# Nanobody designs against a MoaD/ThiS family protein

The target is a MoaD/ThiS family protein from an Elusimicrobiota bacterium.

Target sequence: MNYTIECEVFGALQKKIKKNKFTLKIKEGTTYEQLLTKSLKFSPEHSRHLTIISNSKSVGDFSEKIPNKANIKVLMAIGGG

Starting nanobody, numbered sequentially rather than by an antibody scheme: QVQLQESGGGSVQAGGSLKLSCAASGRSLSNAGMGWFRQAPGQDREFVATIDSRGAAYYADSVKGRFTISRDNAKNTGYLQMNSLKPEDTAVYYCAAIYVDPGRPFKQLTYWGQGTQVTVSS

Predicted structure:
């Protein structure tokens, strides 16, 4: 039931996490929102301004479930609209 | 919708410089995050640099000190200045614009350009 993923965190986020690349174990069915808010401990407000690249593709909907063995990059990219 | 068009790619010798542009149309970039990504043959797309709407820039370790991302909101254009180029920088470079959906805080709209080739020969 546990998935293994690789995460890479960029920019100012590296100071908060104190790592730039690491492996996490997550439960099957974990969403990108849950990764940010529960695993990485970002507030929901802060999380909505982060950009996630998963397996080289932009994740636009953070309610999507993370696949096993995903390679995830978390970036600070701030936009409005 | 926003359309992004990269330009400024080409071939240079190692140690050379290029400046990429990403011109946006259809929507203002003033509230967007912007990024540059690259993809070499047989490799996954790799993060290069981002710049937020206030001008704060972040870089991949492999390009720090050599590349500079910037933006000119009046021209609706982002830039990537690439100095001290290495053969390892050879890739197609893609511009991205990232907008936050105000009604769906965990949904983002990301738009990609078509890419511009950069080739660095030794």
């Amino acid at each position: 039931m546990n998935y293994t993923i690789e995460c890479e965190v960029f920019g100012a986020l590296q100071k908060k996490i104190k790592k730039n690349k690491f492996t996490l174990k997550i439960k099957e069915g974990t969403t990108y929102e849950q990764l940010l808010t529960k695993s990485l401990k970002f507030s929901p407000e802060h999380s909505r301004h982060l950009t996630i690249i998963s397996n080289s593709k932009s994740v636009g909907d953070f309610s999507e479930k993370i696949p096993n063995k995903a390679n995830i990059k978390v970036l600070m990219a701030i936009g409005g609209g | 919708q926003v359309q992004l068009q990269e330009s400024g790619g080409g071939s240079v010798q190692a140690g050379g410089s290029l400046k990429l542009s990403c011109a946006a149309s259809g929507r203002s970039l003033s509230n967007a995050g912007m990024g540059w990504f690259r993809q070499a043959p047989g490799q996954d797309r790799e993060f290069v640099a981002t710049i937020d709407s206030r001008g704060a820039a972040y870089y991949a370790d492999s390009v720090k000190g050599r590349f500079t991302i910037s933006r000119d909101n009046a021209k609706n254009t982002g830039y990537l200045q690439m100095n001290s180029l290495k053969p390892e920088d050879t890739a197609v470079y893609y511009c991205a614009a990232i907008y936050v959906d105000p009604g769906r805080p965990f949904k983002q709209l990301t738009y990609w350009g078509q890419g511009t080739q950069v080739t660095v020969s030794s």

All structures here are computed, and every effect on binding is a prediction drawn from them, not a measurement.

## The CDR loops and the target's tail

The first design combines Y58N, I98E, F106R and Q108F. Binder Tyr58 rests on target Met76, and Ile98 grazes Thr51 and Gly79. Phe106 lies against target Glu33, Pro44, Ser47 and Phe62, while Gln108 hydrogen-bonds to the backbone of Arg48, Leu50 and Gly60. The mutant should bind less avidly than the incumbent, here the starting nanobody. No reliable binding mode emerges. Losing both the Phe106 ring and the Gln108 amide may be costly, but no change is isolated.

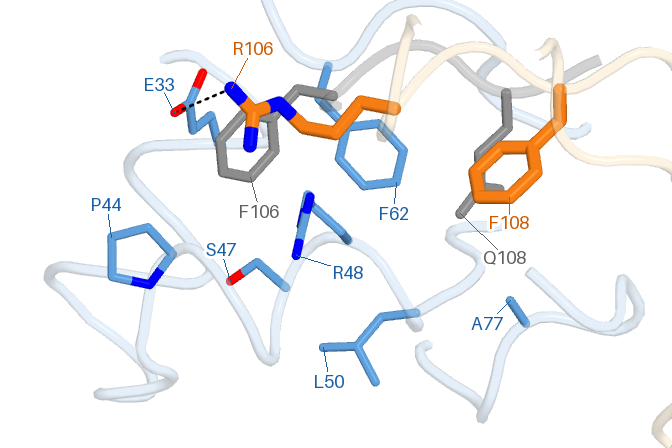
F106R and Q108F near target Pro44, Arg48 and Phe62, with old side chains gray, new ones orange and target residues blue. Throughout, dashed lines are the polar contacts of just the one model drawn; the text follows the consensus of the predictions, so the two can differ.

I98N, on its own, replaces the binder side chain that brushes target Thr51 and Gly79. It produces a predicted loss in binding and leaves the placement uncertain. Such light contacts hardly explain this, though isoleucine may help support the base of CDR3.

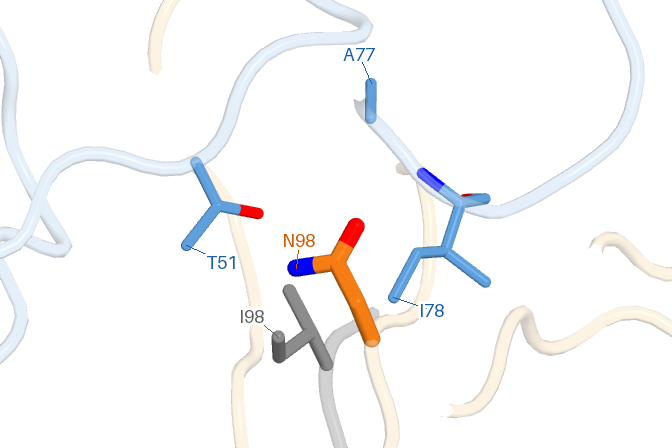
I98N beside target Thr51, Ala77 and Ile78.

Consider G33Q, in CDR1, where binder Gly33 makes a backbone hydrogen bond with Ile78 in the target's C-terminal tail. It is expected to worsen binding. The complex is no longer well defined, perhaps because a side chain obstructs the close approach of the two backbones.

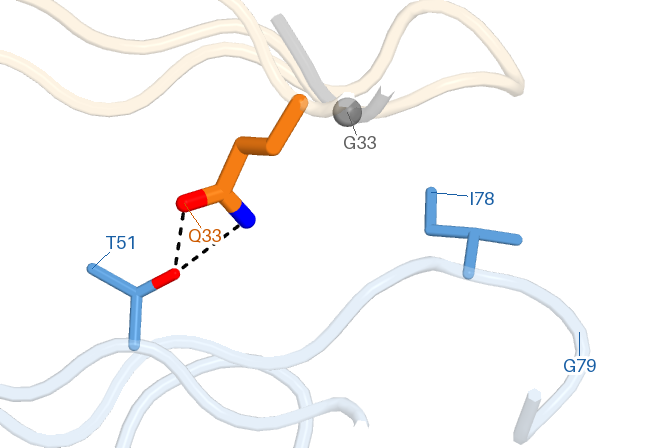
G33Q beside target Thr51, Ile78 and Gly79.

Another design joins N31G, G33R, Y99T and T110D. Binder Asn31 and Gly33 bond to the backbone of target Gly80 and Ile78, respectively, Thr110 hydrogen-bonds to Ser58, and Tyr99 has no consistent partner. This mutant should bind less avidly than the incumbent. Its position is unresolved, and crowding by Arg33 is only one possible cause.

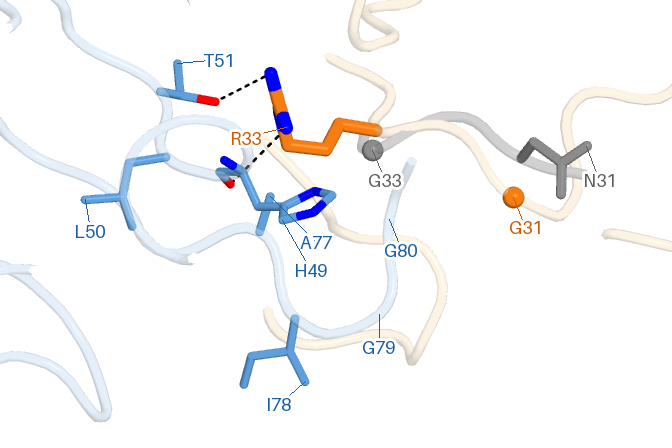
G33R and N31G near target Thr51, Ile78 and Gly80.

G33H, Y99T, P105D and F106G again alter binder Gly33 and Tyr99, along with Pro105, which touches target Arg48, and Phe106, which lies between Glu33, Pro44, Ser47 and Phe62. Together they produce a computed loss in binding. No dependable arrangement is found. Removing the ring and enlarging position 33 could both contribute.

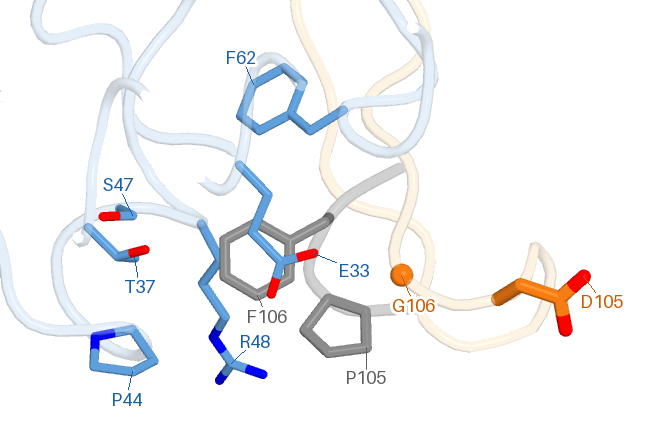
F106G and P105D, superimposed on the earlier complex, near target Pro44, Arg48 and Phe62.

## CDR3 at the Pro44–Arg48 helix

Consider P105Y, which replaces a binder proline touching only target Arg48. It is predicted to improve binding, and the design becomes the incumbent. Tyr105 lies against Pro44 and Arg48, hydrogen-bonds to the side chain and backbone of Glu45, and bonds to Arg48 through its own backbone. Binder Asp101 also gains a backbone bond to Arg48, while Phe106 leaves Ser47. The broad ring probably covers more of this helix than proline can.

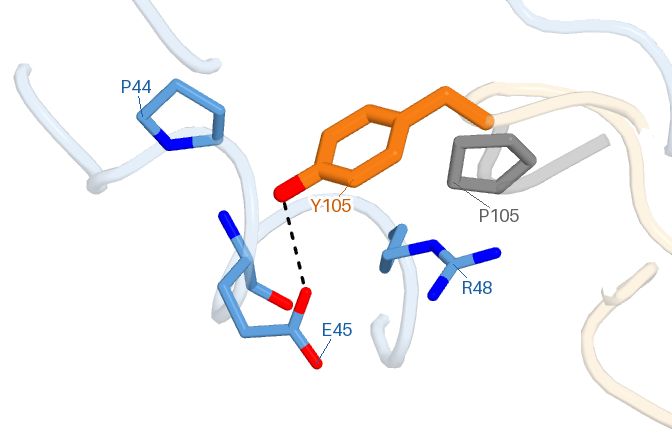
P105Y with target Pro44, Glu45 and Arg48.

Y105F removes the hydroxyl from that tyrosine, the binder's partner for target Pro44, Glu45 and Arg48. The mutant should bind about as well as the incumbent, which keeps Tyr105. Phenylalanine touches all three residues without the hydrogen bonds, and binder Phe106 gains contact with target Thr37. Aromatic packing therefore seems to matter more than those bonds.

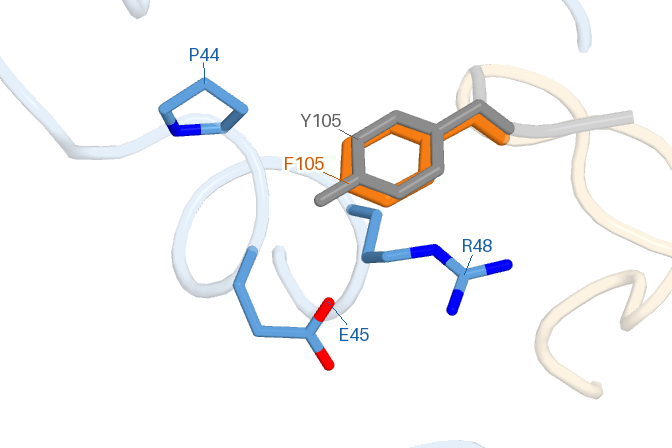
Y105F with target Pro44, Glu45 and Arg48.

## CDR1, CDR2 and their neighbors

G33N alters a binder glycine that now only skims target Ile78 and Gly79. Introduced into the incumbent, it produces a large predicted loss in binding. The nanobody has no clear position on the target, suggesting that even a modest polar side chain fits poorly here.

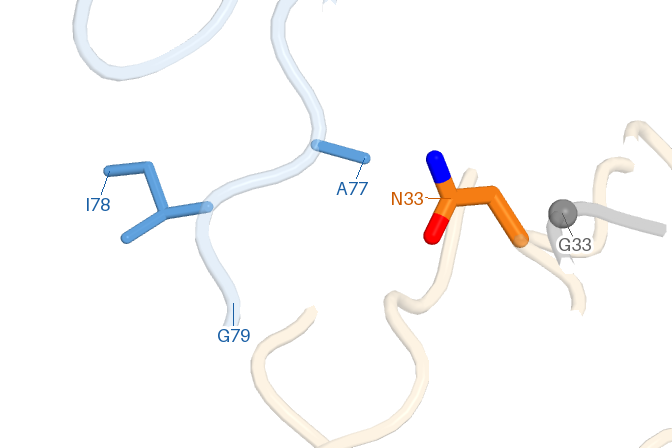
G33N beside target Ala77, Ile78 and Gly79.

Consider N31S, Y58D, D101E and R104S together. Binder Asn31 lightly touches the target's tail, Tyr58 rests on Phe10 and Leu75, the Asp101 backbone bonds to Arg48, and Arg104 grazes that same arginine. The combination is expected to worsen binding and yields no trustworthy complex. A carboxylate at position 58 would suit its hydrophobic neighbors poorly, although the other changes may share the cost.

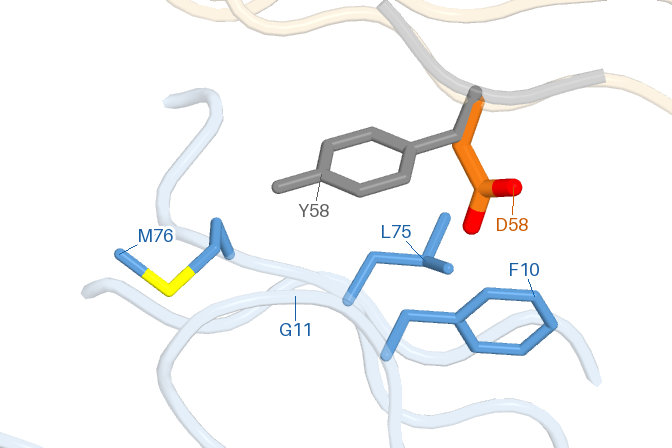
Y58D, superimposed on the earlier complex, near target Phe10, Leu75 and Met76.

The next design carries T50W, D52L, Y105W and K107Y. Binder Thr50 touches target Leu75, Asp52 touches Ala77, Tyr105 covers the Pro44–Arg48 helix, and Lys107 lies against Asp61. The mutant should bind less avidly than the incumbent. Its placement is doubtful, and the combined bulk may exceed the available space.

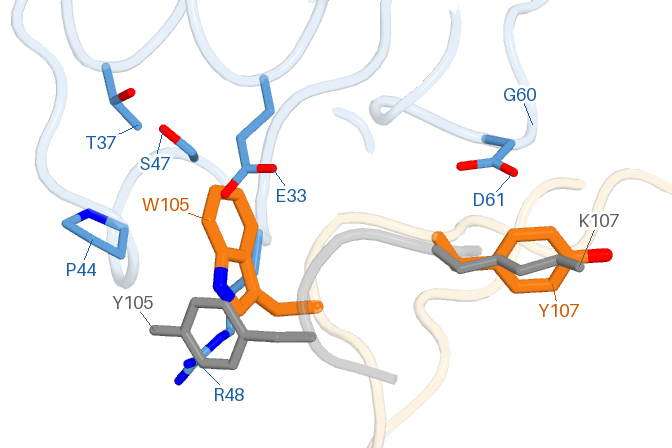
Y105W and K107Y near target Pro44, Arg48 and Asp61.

A32M lengthens a binder alanine that only just reaches target Gly79. It produces a large computed loss in binding, with no settled binding mode. The original contact explains little, but methionine might distort CDR1 or crowd the tail.

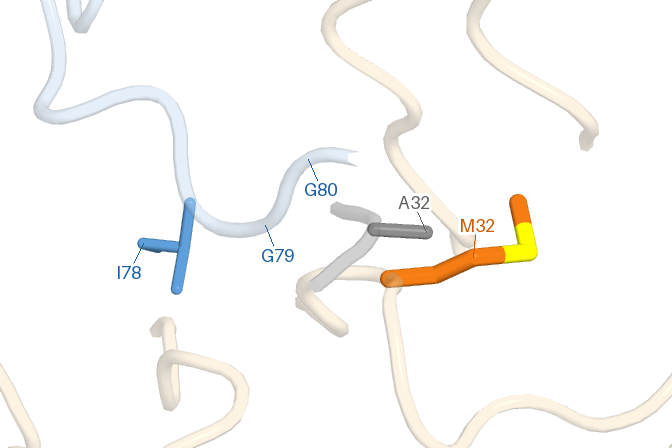
A32M beside target Ile78, Gly79 and Gly80.

Consider G33M, at the binder glycine bordering target Ile78 and Gly79. It is predicted to worsen binding, and the complex is again ill defined. Since a flexible nonpolar residue joins the polar ones in faring poorly, limited room is a likelier cause than polarity.

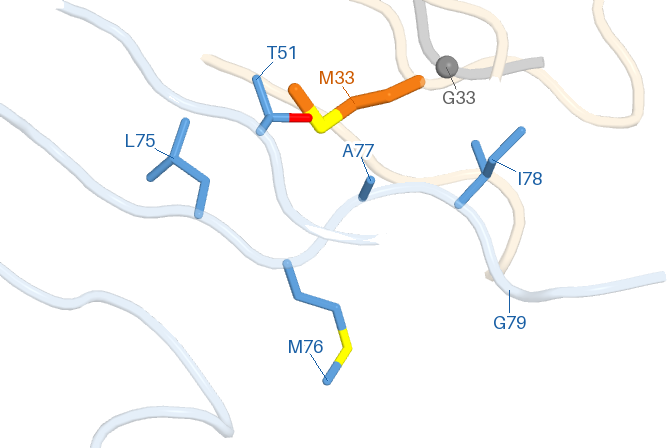
G33M near target Thr51, Leu75 and Ile78.

## Between the helix and the tail

V100L extends a binder valine that rests on target Arg48 and His49. The mutant should bind more avidly than the incumbent, and replaces it. Leu100 keeps both contacts and reaches Ile78, apparently bridging the helix and the tail. Binder Ser53 gains a backbone bond with Ile78 and Arg104 forms a salt bridge with target Asp61, while Asp101 loses its bond to Arg48.

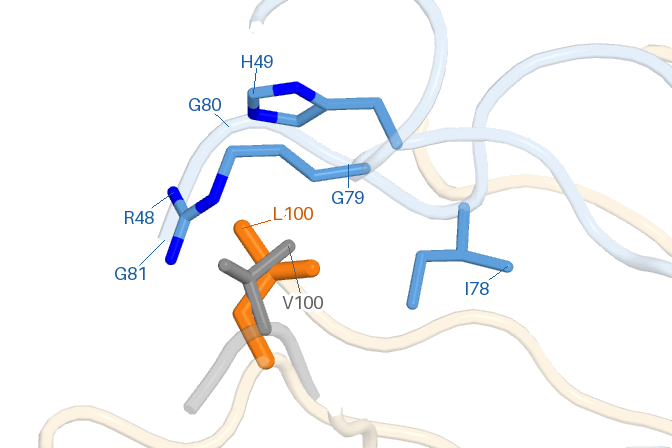
V100L with target Arg48, His49 and Ile78.

D52S, Y58V, Y99V and G103D come as a set. Binder Asp52 touches target Ile78, Tyr58 covers Phe10, Leu75 and Met76, Tyr99 grazes Ile78, and Gly103 has no regular contact. They produce a predicted gain in binding, and all are carried forward.

Ser52 now meets target Ala77, Val58 retains Phe10 and Leu75, and positions 99 and 103 remain peripheral. Binder Ser53 shifts its backbone bond from Ile78 to Ala77, Asn31 gains one with Gly79, Phe106 reaches Thr37, and Thr50 leaves Leu75. Smaller CDR2 side chains may let the tail settle better, but no individual change can be credited.

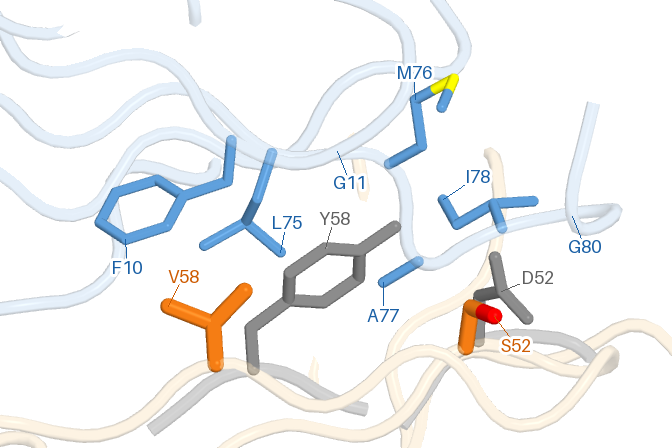
Y58V and D52S near target Phe10, Leu75 and Ala77.

## CDR3 and the surrounding contacts

Consider G33Y, Y105K, K107H and Q108Y. Binder Gly33 skims target Ala77 and Ile78, Tyr105 covers the helix, Lys107 touches Asp61, and Gln108 bonds to the backbone of Arg48, Leu50 and Gly60. The set is expected to worsen binding greatly, and no credible complex results. Plausible causes include crowding at position 33, a positive charge beside target Arg48, and loss of the Gln108 amide.

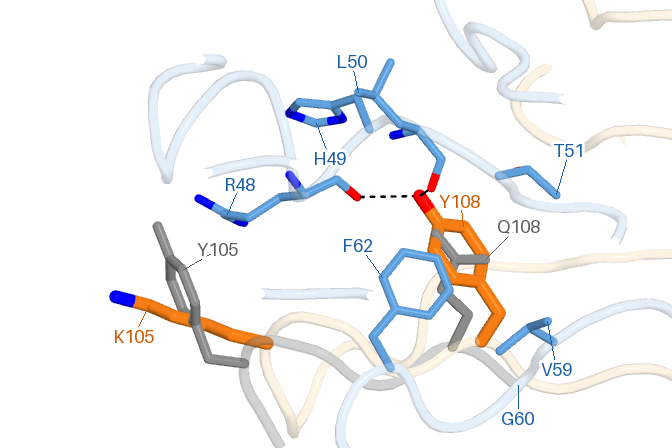
Q108Y and Y105K near target Arg48, Leu50, Gly60 and Phe62.

V58P, L100P, Y105N and F106I alter the binder's main packing residues. Val58 rests on target Phe10 and Leu75, Leu100 spans Arg48, His49 and Ile78, Tyr105 covers Pro44 and Arg48, and Phe106 meets Glu33, Thr37, Pro44, Arg48 and Phe62. This mutant should bind far less avidly than the incumbent.

Pro58 keeps its partners, but Pro100 retains only Ile78, Asn105 scarcely reaches Arg48, and Ile106 gives up Thr37 and Arg48 while gaining Ser47. Binder Arg104 switches its salt bridge from target Asp61 to Glu45, which brings it near the like-charged Arg48. Reduced coverage of the helix probably contributes to the loss.

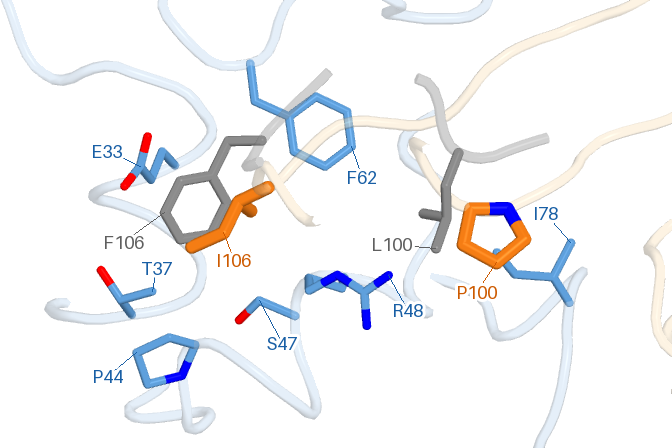
F106I and L100P near target Pro44, Arg48, Phe62 and Ile78.

A32I, G33L, S53D and Y105Q affect all three CDRs. Binder Ala32 and Gly33 lightly touch the target's tail, Ser53 hydrogen-bonds to the backbone of Ala77, Gly79 and Gly80, and Tyr105 engages Pro44, Glu45 and Arg48. The changes produce a large predicted loss in binding.

Leu33 does find target Thr51 and Leu75, but Ile32 has no lasting contact, Asp53 only grazes Ile78, and Gln105 only grazes Arg48. Binder Asn31 loses its bond with Gly79. A new salt bridge from Lys107 to target Asp61 apparently cannot offset a displaced tail and the missing ring.

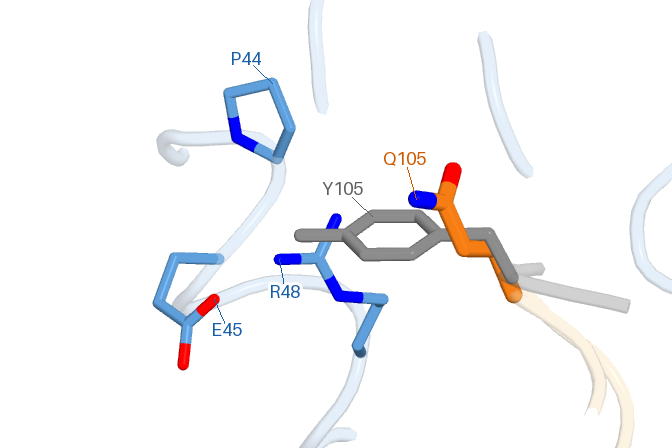
Y105Q with target Pro44, Glu45 and Arg48.

Consider K107S, at a binder lysine that lies against target Asp61 without forming a salt bridge. It is predicted to improve binding and is retained. Ser107 hydrogen-bonds to the backbone of target Gly60, binder Gln108 adds a bond to Thr51, and Phe37 loses contact with Ile53. A short polar side chain may seat the loop better, while binder Arg104 already supplies a charged partner for target Asp61.

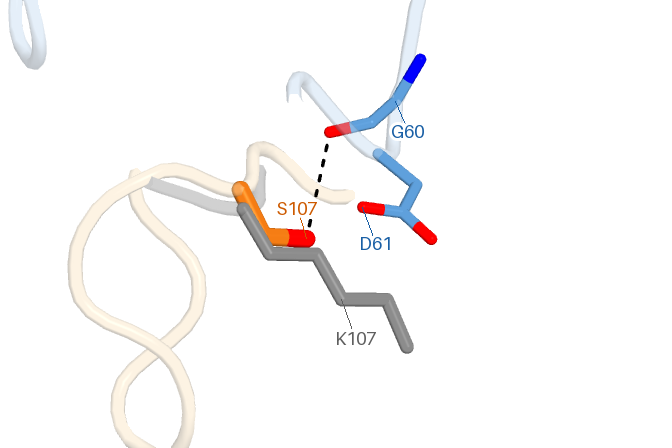
K107S with target Gly60 and Asp61.

## The resulting interface

The best design carries D52S, Y58V, Y99V, V100L, G103D, P105Y and K107S. It is predicted to bind far better than the starting nanobody, and its interface is modeled with confidence.

Final sequence: QVQLQESGGGSVQAGGSLKLSCAASGRSLSNAGMGWFRQAPGQDREFVATISSRGAAVYADSVKGRFTISRDNAKNTGYLQMNSLKPEDTAVYYCAAIVLDPDRYFSQLTYWGQGTQVTVSS

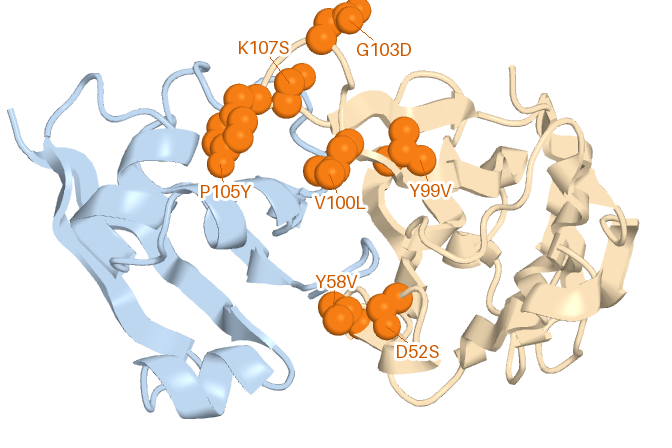
The whole final complex, with the target pale blue, the binder pale orange and side chains that differ from the start as orange spheres.

The predictions favor a CDR3 that covers the target's Pro44–Arg48 helix. Binder position 105 suits an aromatic ring, with tyrosine and phenylalanine about equal, and leucine at 100 reaches from Arg48 and His49 to Ile78. Serine at 107 bonds to target Gly60, and Arg104 pairs with Asp61. Phe106 against target Phe62, and Gln108 with its bonds to Arg48, Leu50, Thr51 and Gly60, appear worth keeping, although neither was changed alone.

Along the target's tail, the models favor small residues and backbone hydrogen bonds, made by binder Asn31, Gly33 and Ser53. Ser52 beside target Ala77 and a nonpolar Val58 on Phe10 and Leu75 are supported only as part of a group. The unchanged framework adds Phe47 against target Ile53, and salt bridges from binder Asp44 and Asp61 to target Lys57 and Lys73, respectively.

The clearest changes to avoid, on these predictions, are replacing binder Gly33 with a larger residue, lengthening Ala32 to methionine and exchanging Ile98 for asparagine. Designs that trade the rings at 105 or 106 for nonaromatic residues also fare poorly, though always alongside other changes.